The target is the TonB C-terminal domain-containing protein from Xanthomonadaceae, possibly just one domain of it: MPMQGQMPPPRYPSAALRRGDAGDVVVRVDVDAAGNPGGVTLVQRSGSRDLDRAAMEAVRHWRFHPAQRNGQPIAGSLDIPFEFKPAQ

The starting design is a 94-residue minibinder: MSPELRRFLEDMKEMALMYPGFLLPALEKLSEEELRRLKEEGEKKHEKIIRQLKKKGGKKAKKWAKELSSPEGKLSFLASFMAQKIYAAAQAAQ

Folding the sequences together gives this model.
């Protein structure tokens, strides 16, 4: 499976699930010209610190390619949305 | 595929390449209806996030809302949204 492990989703933290925490998180990830994730910034907080941390932790394990400009690798940023909602 | 959606894919190309290996080819394999639906879902989420930031207010939230509203910010957001949807669908199919 060529995509397995490239973008593992955040785990819904057990405590947050028990409390019924839900919401949207947007994380900004800076990706350097070598493709390495650097800074991770919370652009939108969910209202739950546990959900926010889960999203930030998930992104640190993702793999990226560097942005391209005319075939040349350059630094870039992505704003990555995560939605946490309870099953049913 | 309509010219509108083909231009959308062209505009997204650089952002799609940042996602490991498969986002752009996967988008190109979608039917026109599937691509339009996924794009519309992403746009609705993008609008929701911008509304949330504007409602929250403050210096940082206003700056981020402005950046996310730019054409490049929107494309980055949509690429991220679509990459996750495609990845999740591929994982579920296994």
């Amino acid at each position: 499976m060529p995509m397995q492990g490239q973008m593992p989703p955040p785990r819904y933290p057990s405590a947050a699930l028990r409390r019924g925490d839900a919401g949207d998180v947007v994380v900004r990830v800076d990706v350097d010209a070598a493709g390495n994730p650097g800074g991770v910034t919370l652009v939108q907080r969910s209202g739950s610190r546990d959900l926010d941390r889960a999203a930030m932790e998930a992104v640190r394990h993702w793999r990226f390619h560097p942005a391209q400009r005319n075939g040349q690798p350059i630094a870039g940023s992505l704003d990555i949305p995560f939605e946490f909602k309870p099953a049913q | 595929m309509s010219p509108e959606l083909r231009r959308f894919l062209e505009d997204m190309k650089e952002m799609a390449l940042m996602y490991p290996g498969f986002l752009l080819p996967a988008l190109e394999k979608l039917s026109e209806e599937e691509l339009r639906r996924l794009k519309e879902e992403g746009e609705k989420k993008h609008e929701k996030i911008i509304r949330q930031l504007k409602k929250k207010g403050g210096k940082k939230a206003k700056k981020w809302a402005k950046e996310l509203s730019s054409p490049e910010g929107k494309l980055s957001f949509l690429a991220s949204f679509m990459a996750q949807k495609i990845y999740a669908a591929a994982q579920a199919a296994q």

The site includes the target's N-terminal stretch around M3 to M7, a loop from W62 to P66, and strands bearing D24, R28, V43, Q44 and L78 to E83. All structures and effects described here come from computer prediction rather than measurement.

Q: Binder F22, in helix 2, rests against target M3. What does F22A do?

A: It is predicted to weaken binding. Alanine makes no lasting contact, probably because it is too short to reach M3. The starting design remains the current lead.

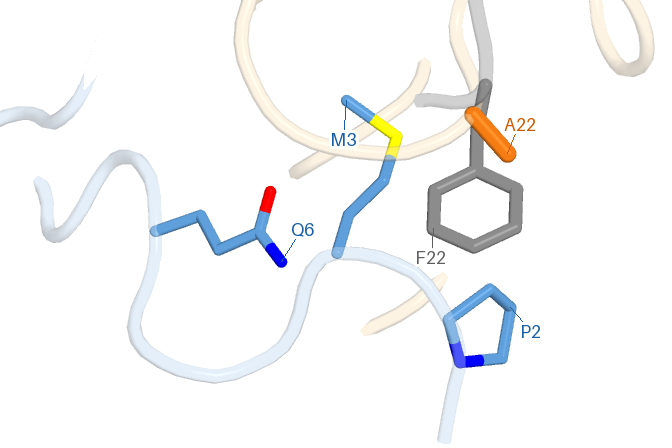
F22A near target P2, M3 and Q6, with the old side chain gray, the new one orange and target residues blue. Here and below, any dashes link polar atoms that lie close in one sampled model; a bond that most other predictions lack is treated as absent in the text.

Q: Binder K56, in helix 3, grazes target Q44 and R45, while F22 meets target M3. How does F22I+K56E fare?

A: The pair comes out behind in the prediction and is dropped. Isoleucine also loses M3, and glutamate only brushes Q44. A need for the ring's reach would fit both rounds, though K56E may contribute.

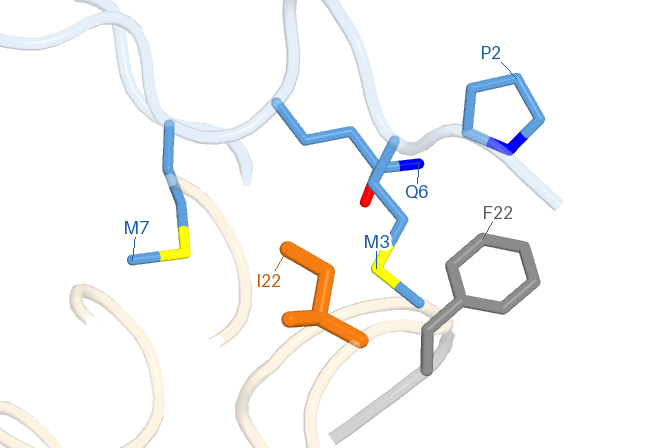
F22I near target M3, Q6 and M7.

Q: Binder Q91, in helix 5, just reaches target M3 and Q4. What happens with Q91M?

A: This design is predicted to bind more tightly and becomes the current lead. Methionine settles against both residues, its flexible, nonpolar chain probably suiting target M3 better than an amide does.

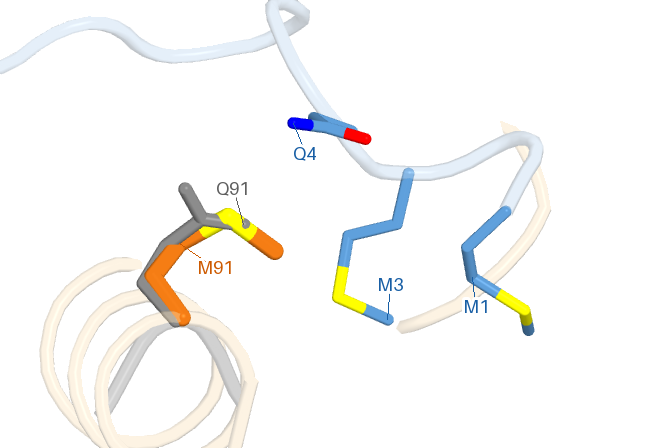
Q91M near target M1, M3 and Q4.

Q: Binder L53, in helix 3, skims target V43 and Q44. Binder Q84, in helix 5, contacts target M7, W62 and F82 and hydrogen-bonds to the backbone of P81. What about L53G+Q84M?

A: It underperforms badly in silico and is discarded. Methionine lies against target W62, I80 and F82 without the hydrogen bond, and glycine hardly meets Q44. The missing bond or glycine's tendency to loosen helices could be responsible.

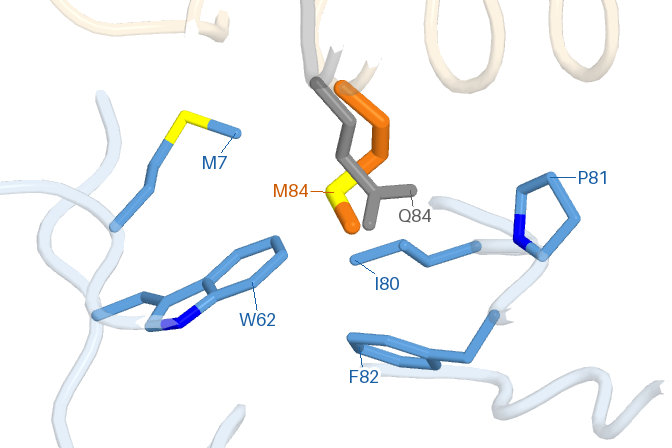
Q84M near target W62, I80, P81 and F82.

Q: Binder M18, in helix 1, nestles among target V31, P66, A67 and L78 and shares a backbone hydrogen bond with H65. What follows from M18G?

A: The variant is predicted to bind more weakly, so methionine stays. Glycine keeps only glancing contact with target H65 to A67, suggesting that this largely nonpolar patch needs a side chain to fill it.

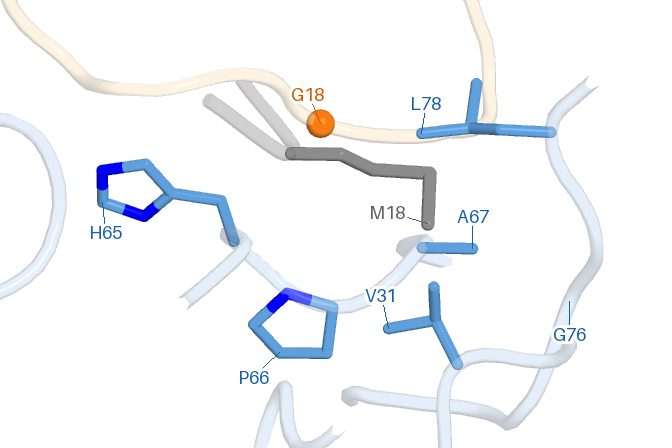
M18G near target V31, H65, P66, A67 and L78.

Q: Binder Y87, in helix 5, lies against target M3 and M7 and hydrogen-bonds to the backbone of G5. How does Y87F compare?

A: It is predicted to bind far worse, and tyrosine is kept. The ring still meets both methionines, but the backbone bond disappears. Since only a hydroxyl is removed, that bond is likely an important anchor.

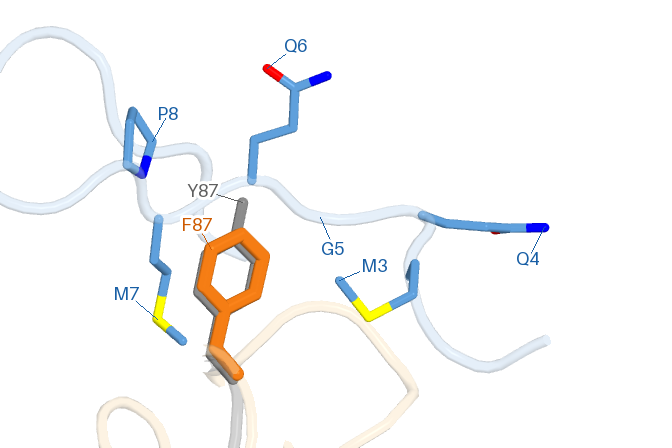
Y87F near target M3, G5 and M7.

Q: Binder L68, in helix 4, leans on target D79. What does L68H bring?

A: The edit comes out far behind in the prediction and is set aside. Histidine keeps the contact and adds a hydrogen bond to D79, while binder Y19 and P20 lose target F64. The local contacts do not explain the drop, though a polar ring may fit poorly here.

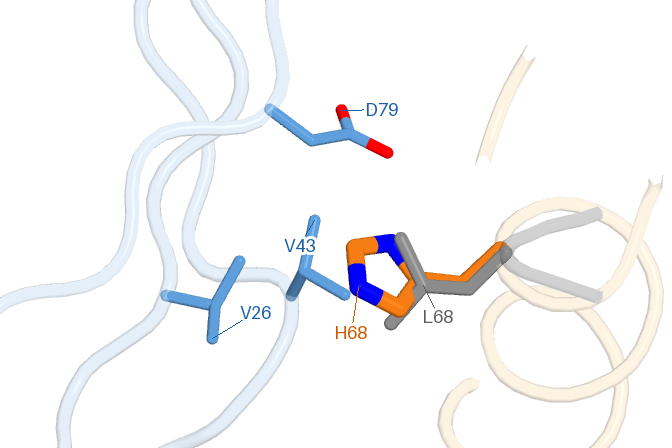
L68H near target V26, V43 and D79.

Q: Binder I49, in helix 3, touches target D24, V26 and Q44, and Y87 holds target M3, G5 and M7. What is the effect of I49V+Y87F?

A: Binding is predicted to weaken greatly, so neither is kept. Valine retains only V26, and phenylalanine again lacks the backbone bond. Y87F alone causes a large drop, leaving the effect of I49V uncertain.

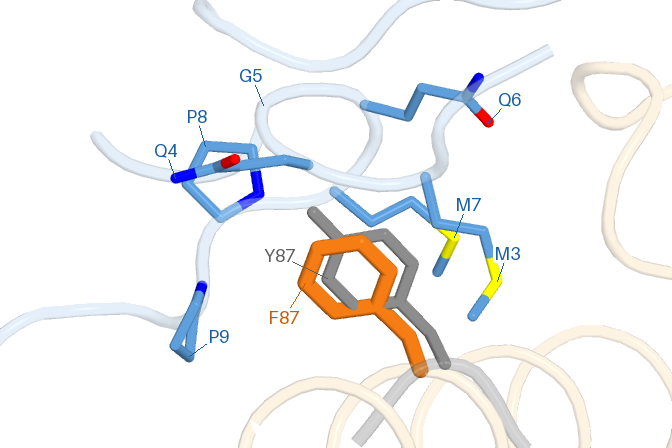
Y87F, from the paired edit, near target M3 to P9.

Q: Binder W64, in helix 4, covers target R28, T41 and V43. Where does W64R land?

A: It outperforms the current lead in silico and replaces it. Arginine keeps V43 and hydrogen-bonds to the target's L42 backbone, while binder K56 gains bonds to target Q44 and the R45 backbone. These polar links may outweigh the nearby positive charge of target R28.

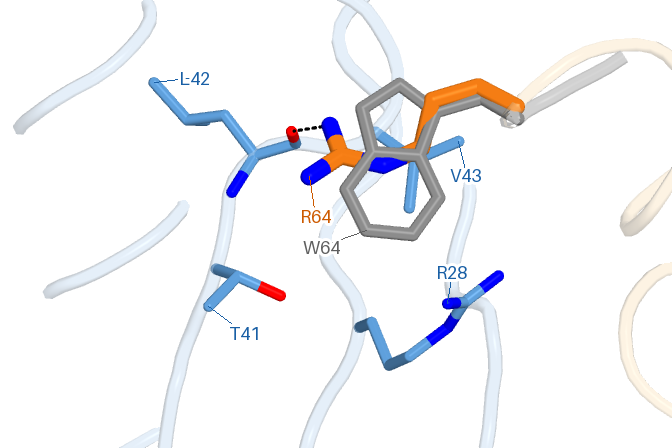
W64R near target R28, T41, L42 and V43.

Q: Binder P20, in a loop, sits against target R63, F64 and H65. What does P20F change?

A: Predicted binding is about the same, and proline stays. Phenylalanine meets target M7, F64 and L78, while binder Y19 takes over M18's contacts with target V31 and H65. Gains and losses seem to cancel.

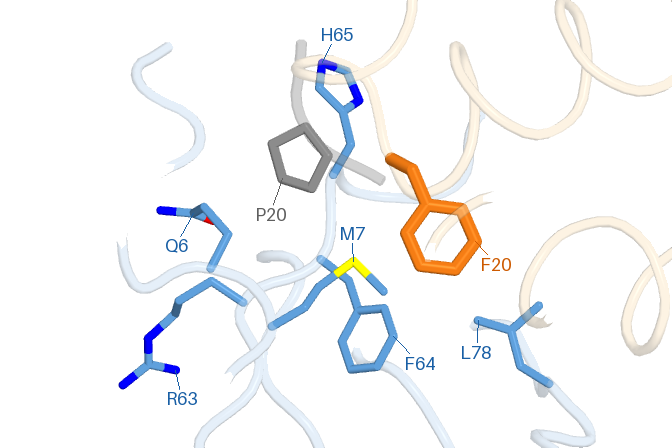
P20F near target M7, R63, F64, H65 and L78.

Q: Binder K56 now hydrogen-bonds to target Q44 and the R45 backbone. How does K56Y do?

A: It is predicted to bind worse, so lysine remains. Tyrosine finds no stable partner, and binder Q52 loses its bonds to target D24 and Q44. A slender, flexible donor probably serves this polar network better than a ring.

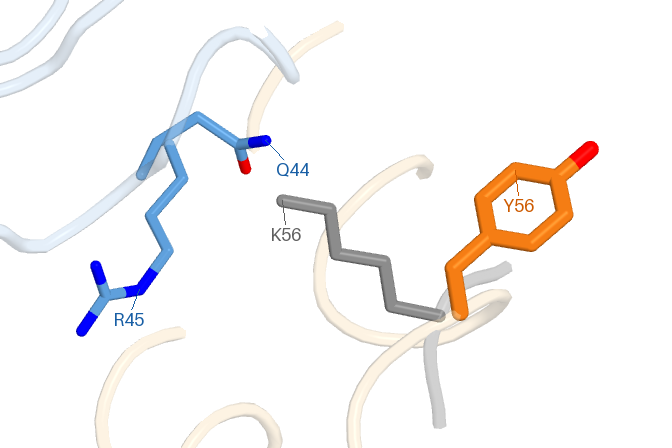
K56Y near target Q44 and R45.

Q: Binder M18 occupies the patch around target V31 and L78, and Y87 engages target M3, G5 and M7. What comes of M18T+Y87M?

A: This round's design is predicted to bind much more weakly and is dropped. Threonine keeps target V31 and bonds to the A67 backbone but loses P66 and L78. The new methionine keeps only M7. Both positions are sensitive in earlier rounds, so both edits may contribute.

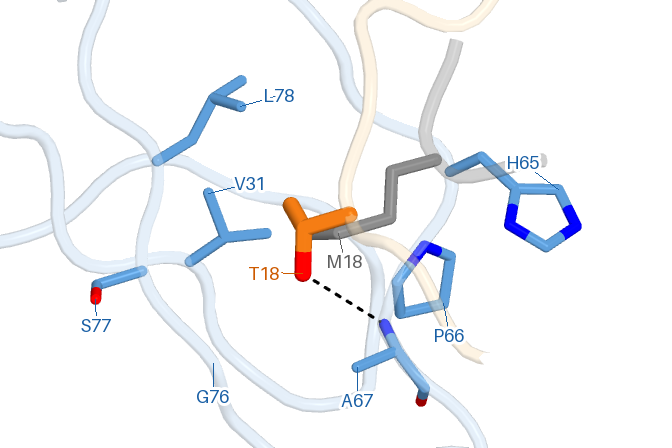
M18T near target V31, P66, A67 and L78.

Q: Binder A16, in helix 1, and S70, in a loop, have no persistent target contacts. What does A16F+S70T do?

A: The pair comes out ahead in the prediction and joins the current lead. Neither new residue steadily touches the target. Elsewhere, binder P20 shifts from target R63 to Q6 and M7, Y87 gains a bond to the target's Q6 backbone, and Y19 loses target W62 and F64. The benefit may be indirect and cannot be assigned to either edit.

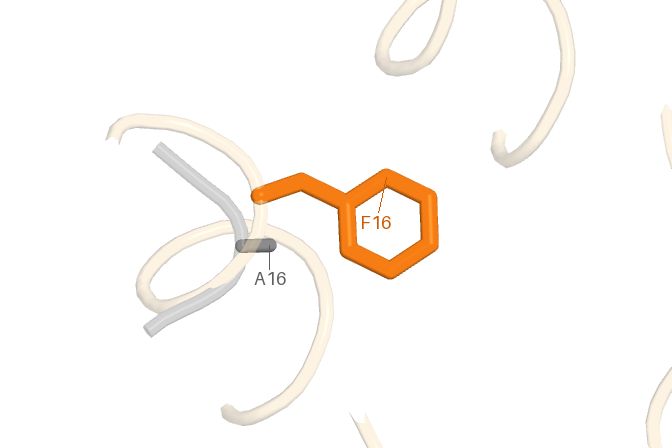
A16F, with no target residue close enough to draw.

Q: Binder K48, in helix 3, forms a salt bridge with target D24. What happens with K48N?

A: The prediction is essentially unchanged, and lysine stays. Asparagine scarcely reaches D24, so this bridge appears dispensable, perhaps because binder K45 also pairs with that aspartate.

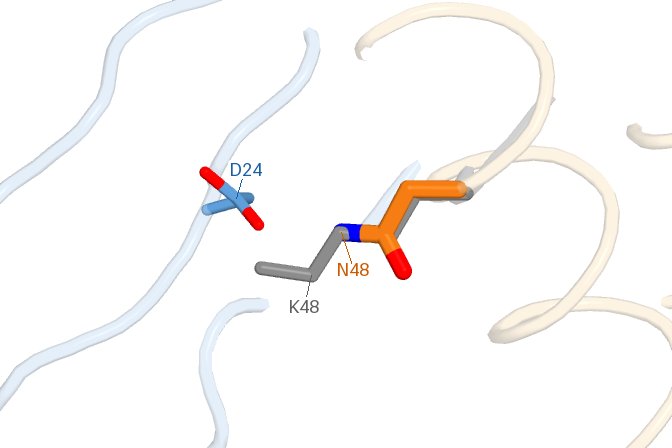
K48N near target D24.

Q: Binder R64 rests on target V43, close to R28. How does R64K compare?

A: The two are about level in silico, and arginine is retained. Lysine contacts target V43 and bonds to the L42 backbone, suggesting that either long, basic side chain will serve.

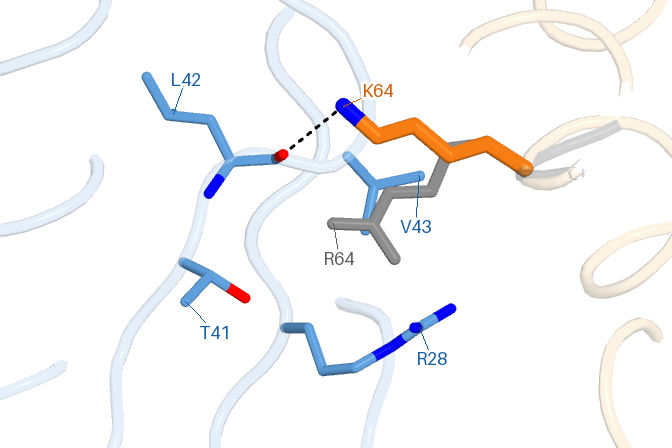
R64K near target R28, L42 and V43.

Q: Binder Q52, in helix 3, hydrogen-bonds to target Q44, and R64 lies by target V43 and R28. What about Q52T+R64V?

A: It underperforms in silico and is not kept. Valine still meets V43, but threonine only grazes Q44, and binder K56 loses its bond there too. Shorter reach is a plausible cause at either position.

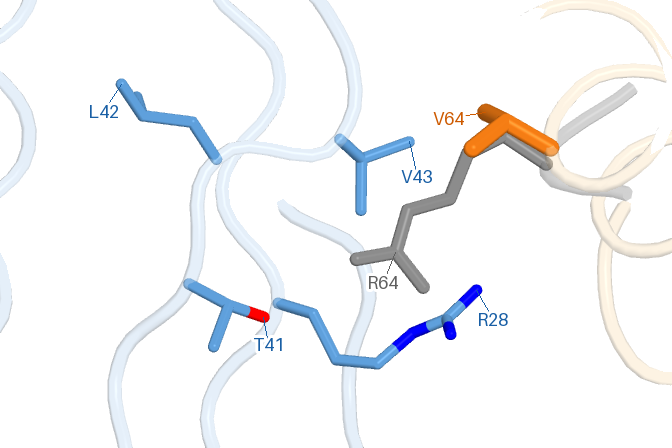
R64V near target R28, L42 and V43.

Q: Binder E67, in helix 4, makes a salt bridge with target R28. What does E67H do?

A: Predicted binding holds steady, and the current lead stands. Histidine hydrogen-bonds to target D79 instead, and binder R64 is no longer close to the like-charged R28. These changes may offset the lost bridge.

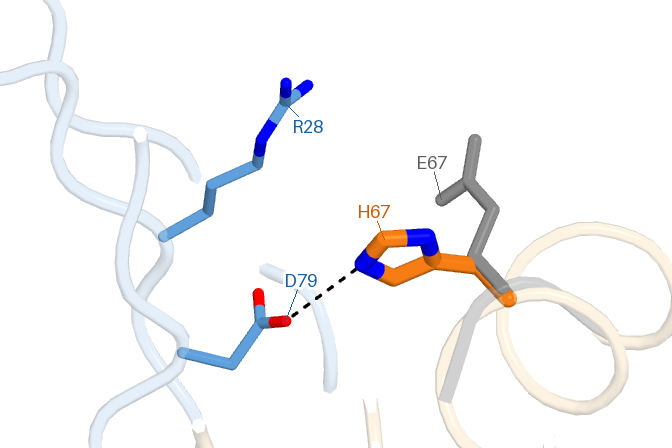
E67H near target R28 and D79.

The best design overall carries A16F+W64R+S70T+Q91M and is predicted to bind far more tightly than the start, with a confidently modelled interface: MSPELRRFLEDMKEMFLMYPGFLLPALEKLSEEELRRLKEEGEKKHEKIIRQLKKKGGKKAKKRAKELSTPEGKLSFLASFMAQKIYAAAMAAQ

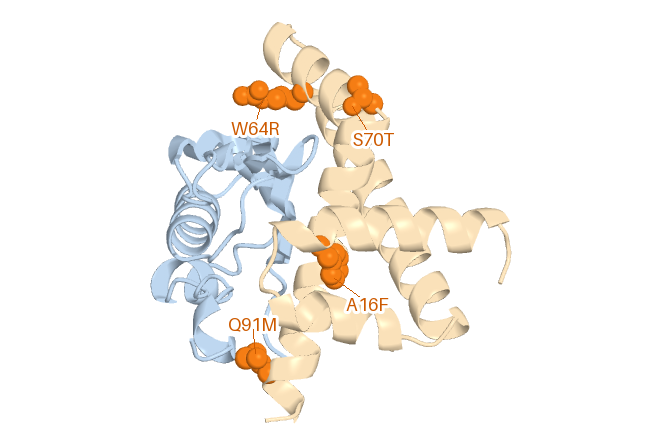
The final complex, with the target pale blue, the binder pale orange and side chains that differ from the start as orange spheres.

Along the target's N-terminal stretch, the predictions favor binder Y87, whose hydroxyl can bond to the backbone, with nonpolar F22 and M91 against target M3. They also favor the long M18 in the target's V31 and L78 patch, and leucine over histidine at binder position 68. Binder Q84 with L53, and F16 with T70, are supported only as pairs.

Around target L42 to R45, the predictions favor long, polar side chains on the binder: lysine at 56, arginine or lysine at 64, and possibly glutamine at 52. Binder positions 20, 48 and 67 tolerate the replacements tried, even when a salt bridge goes. The edits to avoid are those that remove the hydroxyl at 87, shrink the side chains at 18 or 22, or break the hydrogen bonds to target Q44.